# Minibinder mutations against an OmpR/PhoB-type domain-containing protein

This site on a Pseudonocardiaceae OmpR/PhoB-type domain-containing protein posed a mixed chemical problem. A binder had to satisfy the backbone of a strand edge, cover the nonpolar helix faces beside it, and accommodate charged residues around the rim.

Target sequence: METGEVMERVDTPLVLCVGTSAEQLAAVAAATGGRAAVLYLPDQRALRDALDAALAPPPLPAAHRVVECAGLRLDTGTRAASWLGVALALSAREFDLLVALAGEVGRVWTFAELTTHVWGRPYVGDAQAVVSAVKRLRRQLRALPDELAVESVRGVGYRLRVPAGSH

Starting minibinder, 77 residues: MIVIARLGGGVAIFVSNVKSPEEKEAFRRFAEEVAEFLYDNFIFYPSPDNDESIRAITEEFFPGEELVELEYPEENQ

A model of the two together, with the target as the first chain:
Amino acid sequence: METGEVMERVDTPLVLCVGTSAEQLAAVAAATGGRAAVLYLPDQRALRDALDAALAPPPLPAAHRVVECAGLRLDTGTRAASWLGVALALSAREFDLLVALAGEVGRVWTFAELTTHVWGRPYVGDAQAVVSAVKRLRRQLRALPDELAVESVRGVGYRLRVPAGSH
Amino acid sequence: MIVIARLGGGVAIFVSNVKSPEEKEAFRRFAEEVAEFLYDNFIFYPSPDNDESIRAITEEFFPGEELVELEYPEENQ
């Protein structure tokens, strides 16, 4: 079966100018001297909306799910995340990763399981995308006043840990 | 504000005129989302133009702008 995931090669810098002036765009073009691909966007909203739509789950008639643990609330239908009612600003990958981990608190998710489940790709022994996303998710969780944390299980994967005695 | 995302061996540079802390956070999140999309769908290779472009933008043409660096590991290791 031929996959739709043909990874294209990029061997030049990419520069994205978002809401910059014409003078700044010209300065960027001069700075790169034609050796970079330069893209101009009048604002981030249109691209963000298109990116969000491309990453959204397919529309389904199924009821949405809410994952709750230890004050964390993840609504998979709206893709909203909150902790004790305070909205969390997660990227699409951070949200999906947290939903997987929070769906079974304390369960160890292997690198292979996370690669397949969150990235939708076969695991070929490279966990770098999972490791990088966990680092970013940890940064977001560290801003919370509680000890909700993604715990490494050496050589195996990750699990979500919640504070002892929390709901 | 400038966000530099190192995507394996390559680089994507995001430049914007955002001023307020709220706008800067939104731009940072935007850059992280786009960088993750690029990292997931493209293979970036080293180029001698990477460091030159970073230097020119950050030091020569936009000095003093707030700089954020994002790092995504090389996949061909």

The binder's second strand paired with target L14, L16 and V18, and a loop followed target M7 to D11. Its first helix lay against target L47 and L51, and its second against target P13 and A31.

All structures and binding outcomes were computed, and none was measured. Each round was compared with the baseline, the best design up to that point.

## Round 1: R29W and Y39S

For the R29W/Y39S variant, expected binding was on par with the starting design's. Binder position 29 had no steady target contact as either residue, and Y39 had only grazed target M7 and Q128, so little seemed to be at stake. Neither mutation was kept.

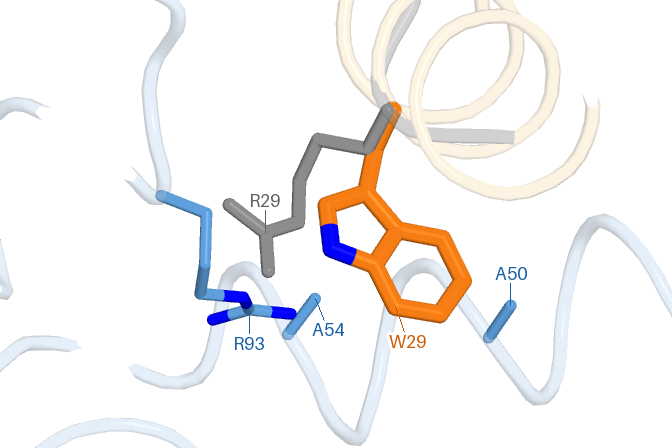
R29W near target A50, A54 and R93, with the old binder laid onto the new pose, the old side chain gray, the new one orange and target residues blue. Only one of the repeated predictions is pictured each time, with dashes for its possible hydrogen bonds; the text goes by what most predictions agree on, which may be fewer bonds.

## Round 2: R29E and D49N

Relative to the baseline, R29E with D49N made a predicted equivalent binder. Binder N49 still lay against target P13 and R35, trading the salt bridge to R35 for a hydrogen bond to its backbone, which may have compensated. Binder E29 made no lasting contact. The baseline stood.

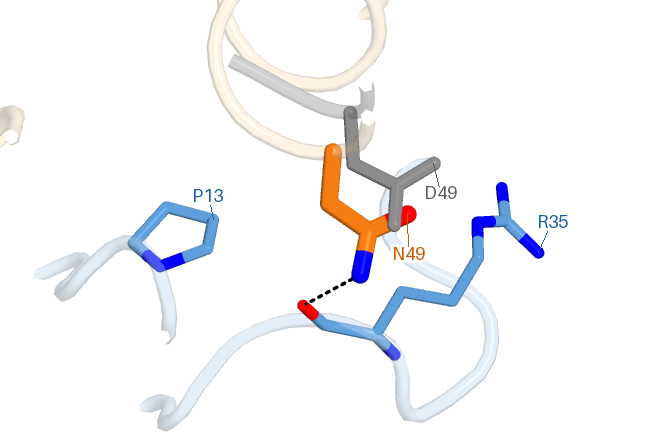
D49N beside target P13 and R35.

## Round 3: V15Y and N41I

Variant V15Y/N41I was predicted to lower affinity and was dropped. Binder V15 had paired with the backbone of target L16 and V18, while binder N41 only brushed target M7 and E8. The variant could not be placed reliably. Tyrosine may have crowded the paired strands, though N41I could also have contributed.

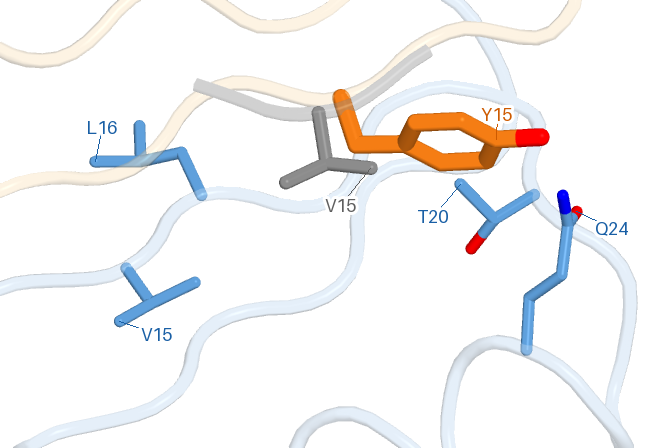
V15Y laid onto the earlier pose, with target V15, L16, T20 and Q24.

## Round 4: F44H and E75P

Carrying F44H and E75P, the binder formed a weaker modelled interaction than the baseline, which stayed in place. Binder F44 had covered target V10 and L14, and binder E75 had scarcely reached target Q128. With no dependable pose, the cost of a more polar ring could not be separated from that of a backbone-restricting proline.

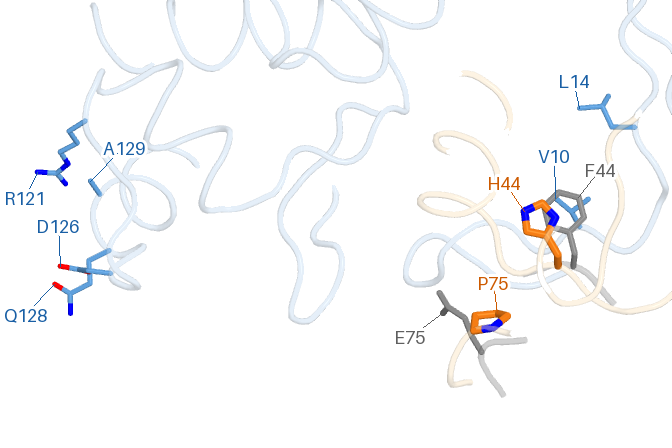
F44H and E75P with target V10, L14, R121 and Q128.

## Round 5: Y45V and F61L

For the Y45V/F61L variant, expected binding was far stronger than the baseline's. Binder V45 kept the backbone hydrogen bond to target V10 and contact with D11, but left R9. Binder L61 touched target A27, V28 and A31, where phenylalanine had touched A27, A30 and A31. Leucine may have fitted this helix face better, although neither mutation was tested alone.

Elsewhere, binder V15 reached target C17 and binder V34 reached target L51, while binder N17 lost its hydrogen bond to target G19. Both mutations entered the baseline.

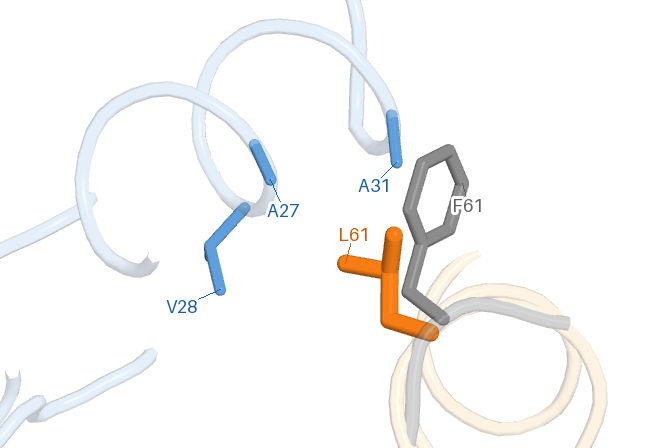
F61L against target A27, V28 and A31, with the old binder laid onto the new pose.

## Round 6: V15F and F42N

Relative to the new baseline, V15F with F42N made a far poorer predicted binder, with no trustworthy pose. Binder V15 had rested on target C17, and binder F42 on target E8 and V10. Another setback with an aromatic residue at binder position 15 suggested limited room, but losing the F42 ring was also a plausible cause. Both were discarded.

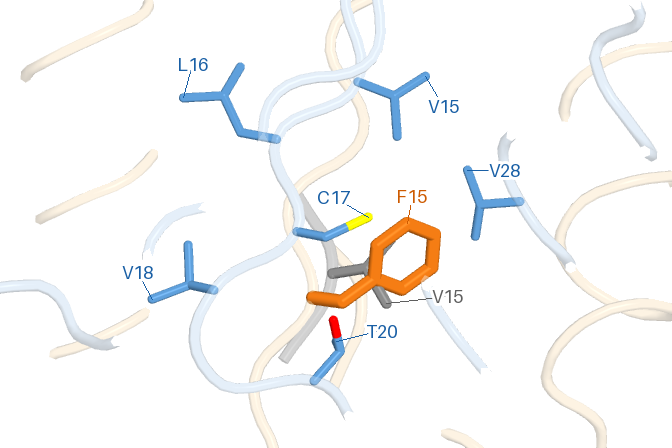
V15F laid onto the earlier pose, among target V15, L16, C17 and V18.

## Round 7: E36Y and F44H

Variant E36Y/F44H was predicted to preserve affinity and was not adopted. Binder position 36 moved from target S91 and R93 to lie against R136 and hydrogen-bond to R139, which also gained a salt bridge from binder E32. Binder H44 left target L14 and only skimmed V10. Either histidine was tolerable here or the new contacts offset its cost.

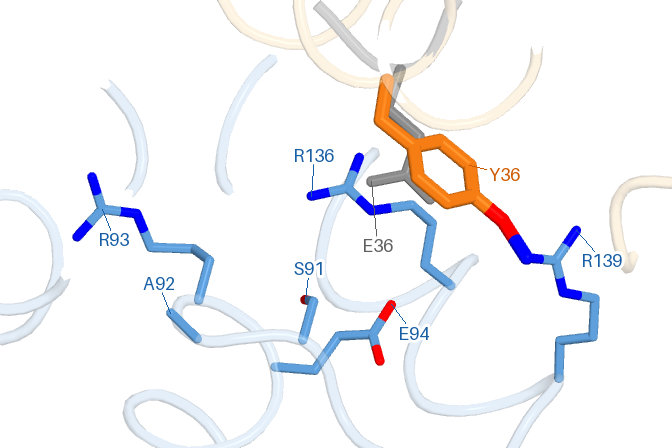
E36Y with target S91, R93, R136 and R139.

## Round 8: N41A and F44Y

Carrying N41A and F44Y, the binder formed a far weaker modelled interaction and had no reliable placement. Tyrosine added a hydroxyl where binder F44 had met the nonpolar target V10 and L14, possibly an unfavorable burial. Binder N41 had only marginal contacts, but a structural role remained possible. The baseline was retained.

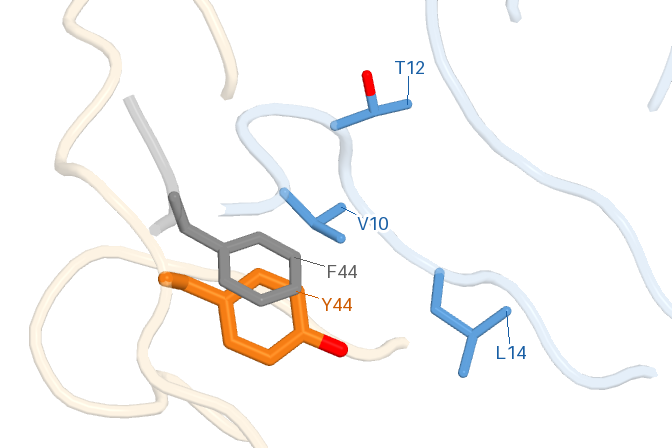
F44Y beside target V10, T12 and L14.

## Round 9: A12Y and F42Y

For the A12Y/F42Y variant, expected binding was far weaker than the baseline's. Binder A12 had sat within the pairing strand, just reaching target L14, and binder F42 had covered target E8 and V10. No credible pose emerged. Bulk in the strand or the added hydroxyl in the loop may have interfered, and neither went forward.

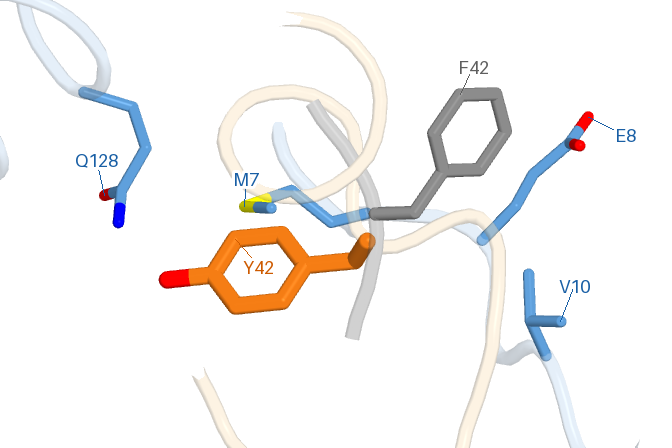
F42Y laid onto the earlier pose, near target M7, E8, V10 and Q128.

## Round 10: F27I and D40T

Relative to the baseline, F27I with D40T made a much poorer binder in the prediction and was set aside. In the binder's first helix, F27 had contacted target V18 and D40 had formed a salt bridge with target R136. The variant's placement was uncertain. Removing the charge, or putting beta-branched residues into a helix, could have been responsible.

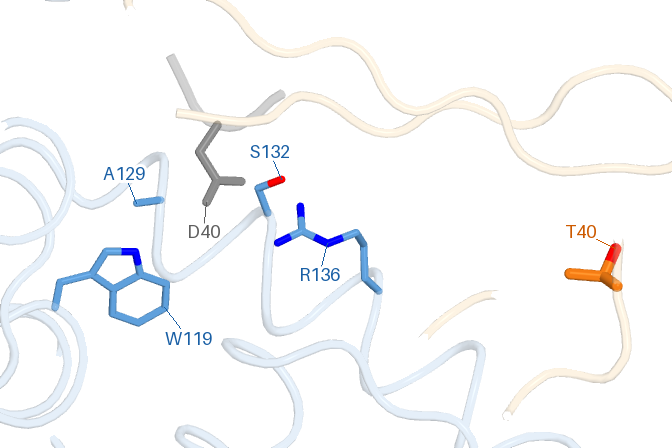
D40T laid onto the earlier pose, with target W119, A129, S132 and R136.

## Round 11: N41I and D49G

Variant N41I/D49G was predicted to lower affinity sharply, gave no settled pose and was dropped. Glycine removed the binder side chain that had met target P13 and R35, and may have loosened the second helix. Binder N41 had again changed in a losing pair, a pattern that its faint contacts did not explain.

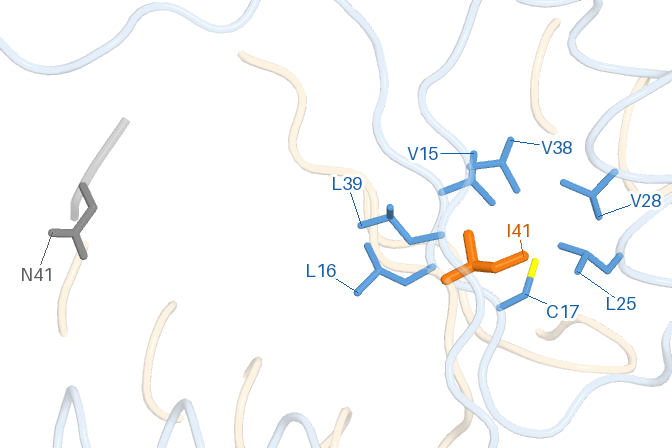
N41I laid onto the earlier pose, with target V15, L16, C17, L25 and V28.

## Round 12: F30Y and D40M

Carrying F30Y and D40M, the binder formed a far weaker computed interaction than the baseline. Binder Y30 still met target Q44, L47 and R48, but binder M40 lost the salt bridge to target R136. The pose shifted, separating binder V15 from target C17 and binder F44 from target L14. Either the hydroxyl or the lost charge may have been costly, and neither mutation was kept.

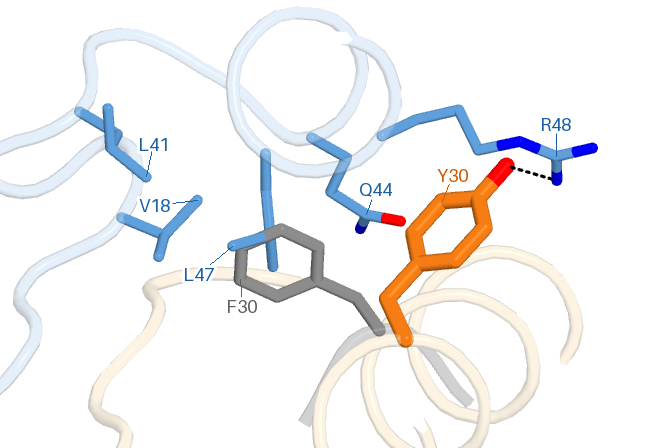
F30Y among target V18, L41, Q44, L47 and R48.

## Round 13: F30L and S53I

For the F30L/S53I variant, expected binding was far stronger than the baseline's. Binder L30 retained target Q44, L47 and R48. Binder I53 extended from target P13, which serine had also touched, to T32 and R35. This broader nonpolar coverage was a plausible benefit, although the mutations' shares were unresolved.

Binder A12, N17 and E23 gained contacts with target L14, G19 and Q44, respectively, while binder V15, F44 and I57 lost theirs with target C17, L14 and V15. Both mutations joined the baseline.

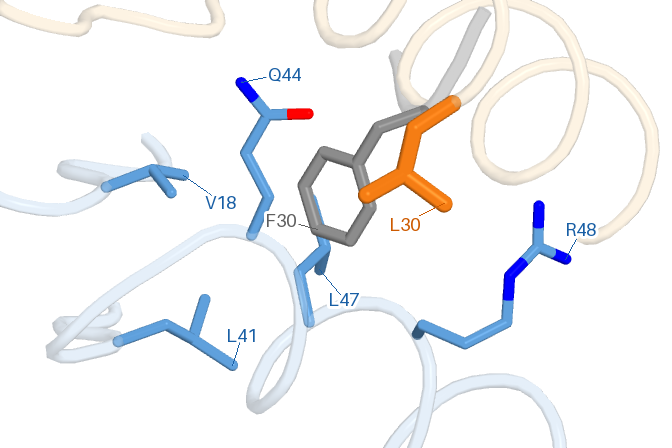
F30L among target V18, L41, Q44, L47 and R48.

## Round 14: V11Y and I43L

Relative to this baseline, V11Y with I43L made a predicted equivalent binder. Binder Y11 lost contact with target P13, and binder L43 moved from target M7 to R9. Both preserved their backbone hydrogen bonds, which perhaps mattered more than the side chains. The baseline was unchanged.

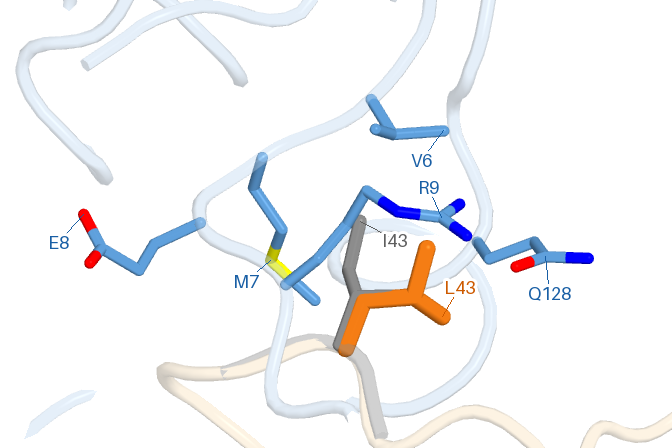
I43L near target M7, E8 and R9, with the old binder laid onto the new pose.

## Round 15: I43V and S47N

Variant I43V/S47N was computed to preserve affinity. Binder V43 kept isoleucine's contact with target M7 and its backbone pairing with E8 and V10. Binder N47, in the same loop, turned a glancing contact into a hydrogen bond to the backbone of target D11, without evident net benefit. Neither was carried forward.

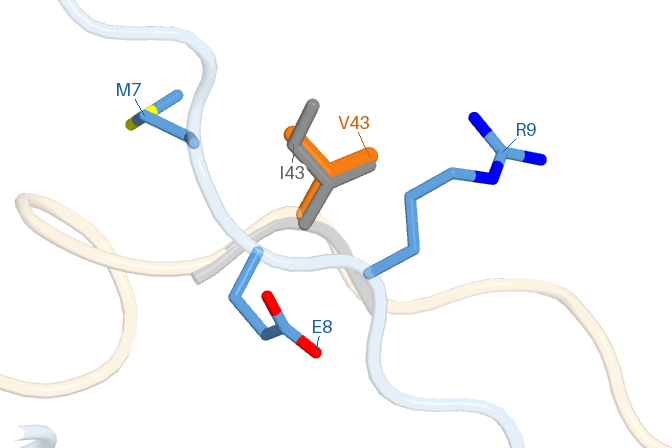
I43V beside target M7, E8 and R9, with the old binder laid onto the new pose.

## Round 16: I43Y and S47N

Carrying I43Y and S47N, the binder formed a modelled interaction that roughly matched the baseline's. Binder Y43 spanned target M7 and R9 with its backbone pairing intact, and binder N47 again bonded to target D11. Comparison with the previous round suggested that side-chain size mattered little at binder position 43. The baseline stood.

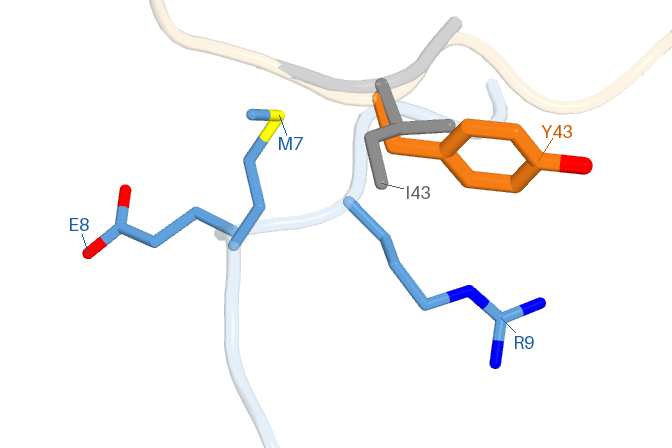
I43Y beside target M7, E8 and R9.

## Round 17: D49L and L61V

For the D49L/L61V variant, expected binding was level with the baseline's. Binder L49 still lay against target P13 and R35, suggesting that a charge was unnecessary there. The shorter binder V61 kept target A27 and V28 but released A31, which binder A56 picked up, perhaps in compensation. Neither mutation was adopted.

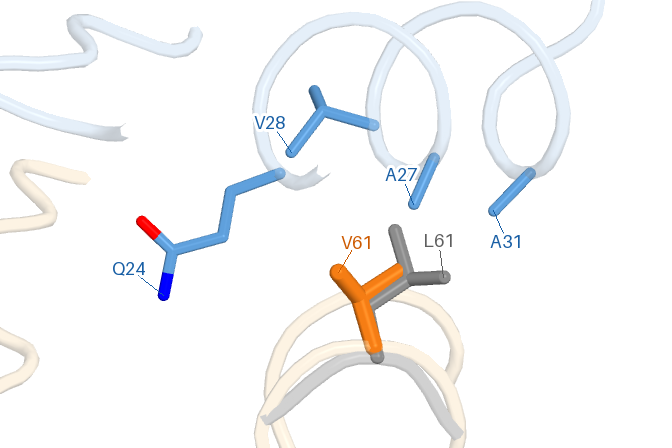
L61V near target Q24, A27, V28 and A31, with the old binder laid onto the new pose.

## Round 18: A26H and F27L

Relative to the baseline, A26H with F27L made an equivalent binder in the prediction. Binder H26, like alanine, only grazed target Q44. Binder L27 lost target V18 but kept its packing and backbone hydrogen bond with Q44, while binder F14 gained target L47. The ring at binder position 27 appeared dispensable in this setting, and the baseline stayed.

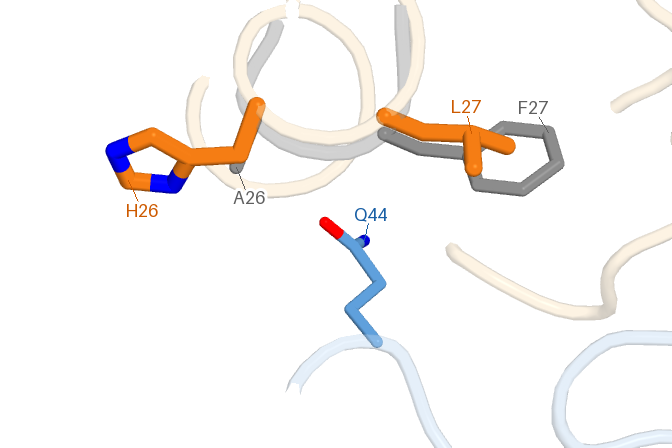
A26H and F27L beside target Q44.

## The design carrying F30L, Y45V, S53I and F61L

The best design overall came from round 13 and was predicted to bind far more strongly than the start, with a confidently modelled interface.

Final sequence: MIVIARLGGGVAIFVSNVKSPEEKEAFRRLAEEVAEFLYDNFIFVPSPDNDEIIRAITEELFPGEELVELEYPEENQ

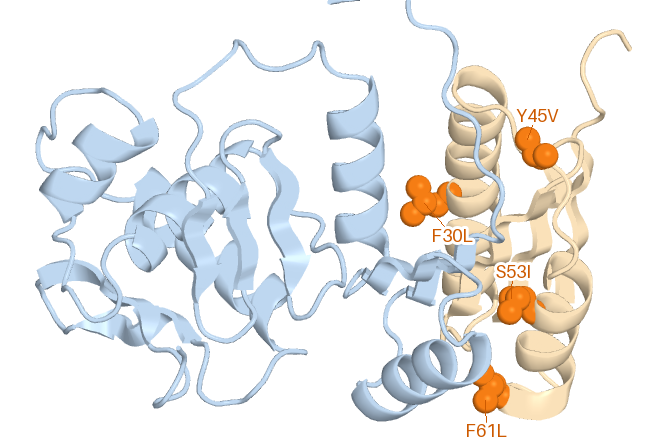
The whole final complex, with the target pale blue, the binder pale orange and side chains that differ from the start as orange spheres.

## What the target wanted from a binder

The predictions favored an interface built on backbone pairing: binder V11, I13 and V15 along target L14, L16 and V18, and binder I43 and V45 along target E8 and V10. Binder position 43 accepted aliphatic residues or tyrosine, and position 11 also tolerated tyrosine.

Around this pairing, they favored aliphatic side chains, which arrived in pairs and so shared the credit. Binder V45 lay by target R9 and D11, binder L61 on target A27, V28 and A31, binder L30 by target L47, and binder I53 across target P13, T32 and R35. Binder V34 and F37 covered target L51, and binder F42 and F44 covered target V10. At the rim, binder E33 and E52 formed salt bridges with target R48 and R35, respectively, while binder position 49 tolerated asparagine or leucine.

The predictions argued against aromatic residues at binder positions 12 and 15, tyrosine at 30 and 44, isoleucine at 27, glycine at 49 and proline at 75, and against replacing binder D40, N41 or F42. Each caution came from paired mutations, so none established a single culprit. Overall, they favored keeping the paired backbone uncrowded and fitting nonpolar side chains to the helices beside it.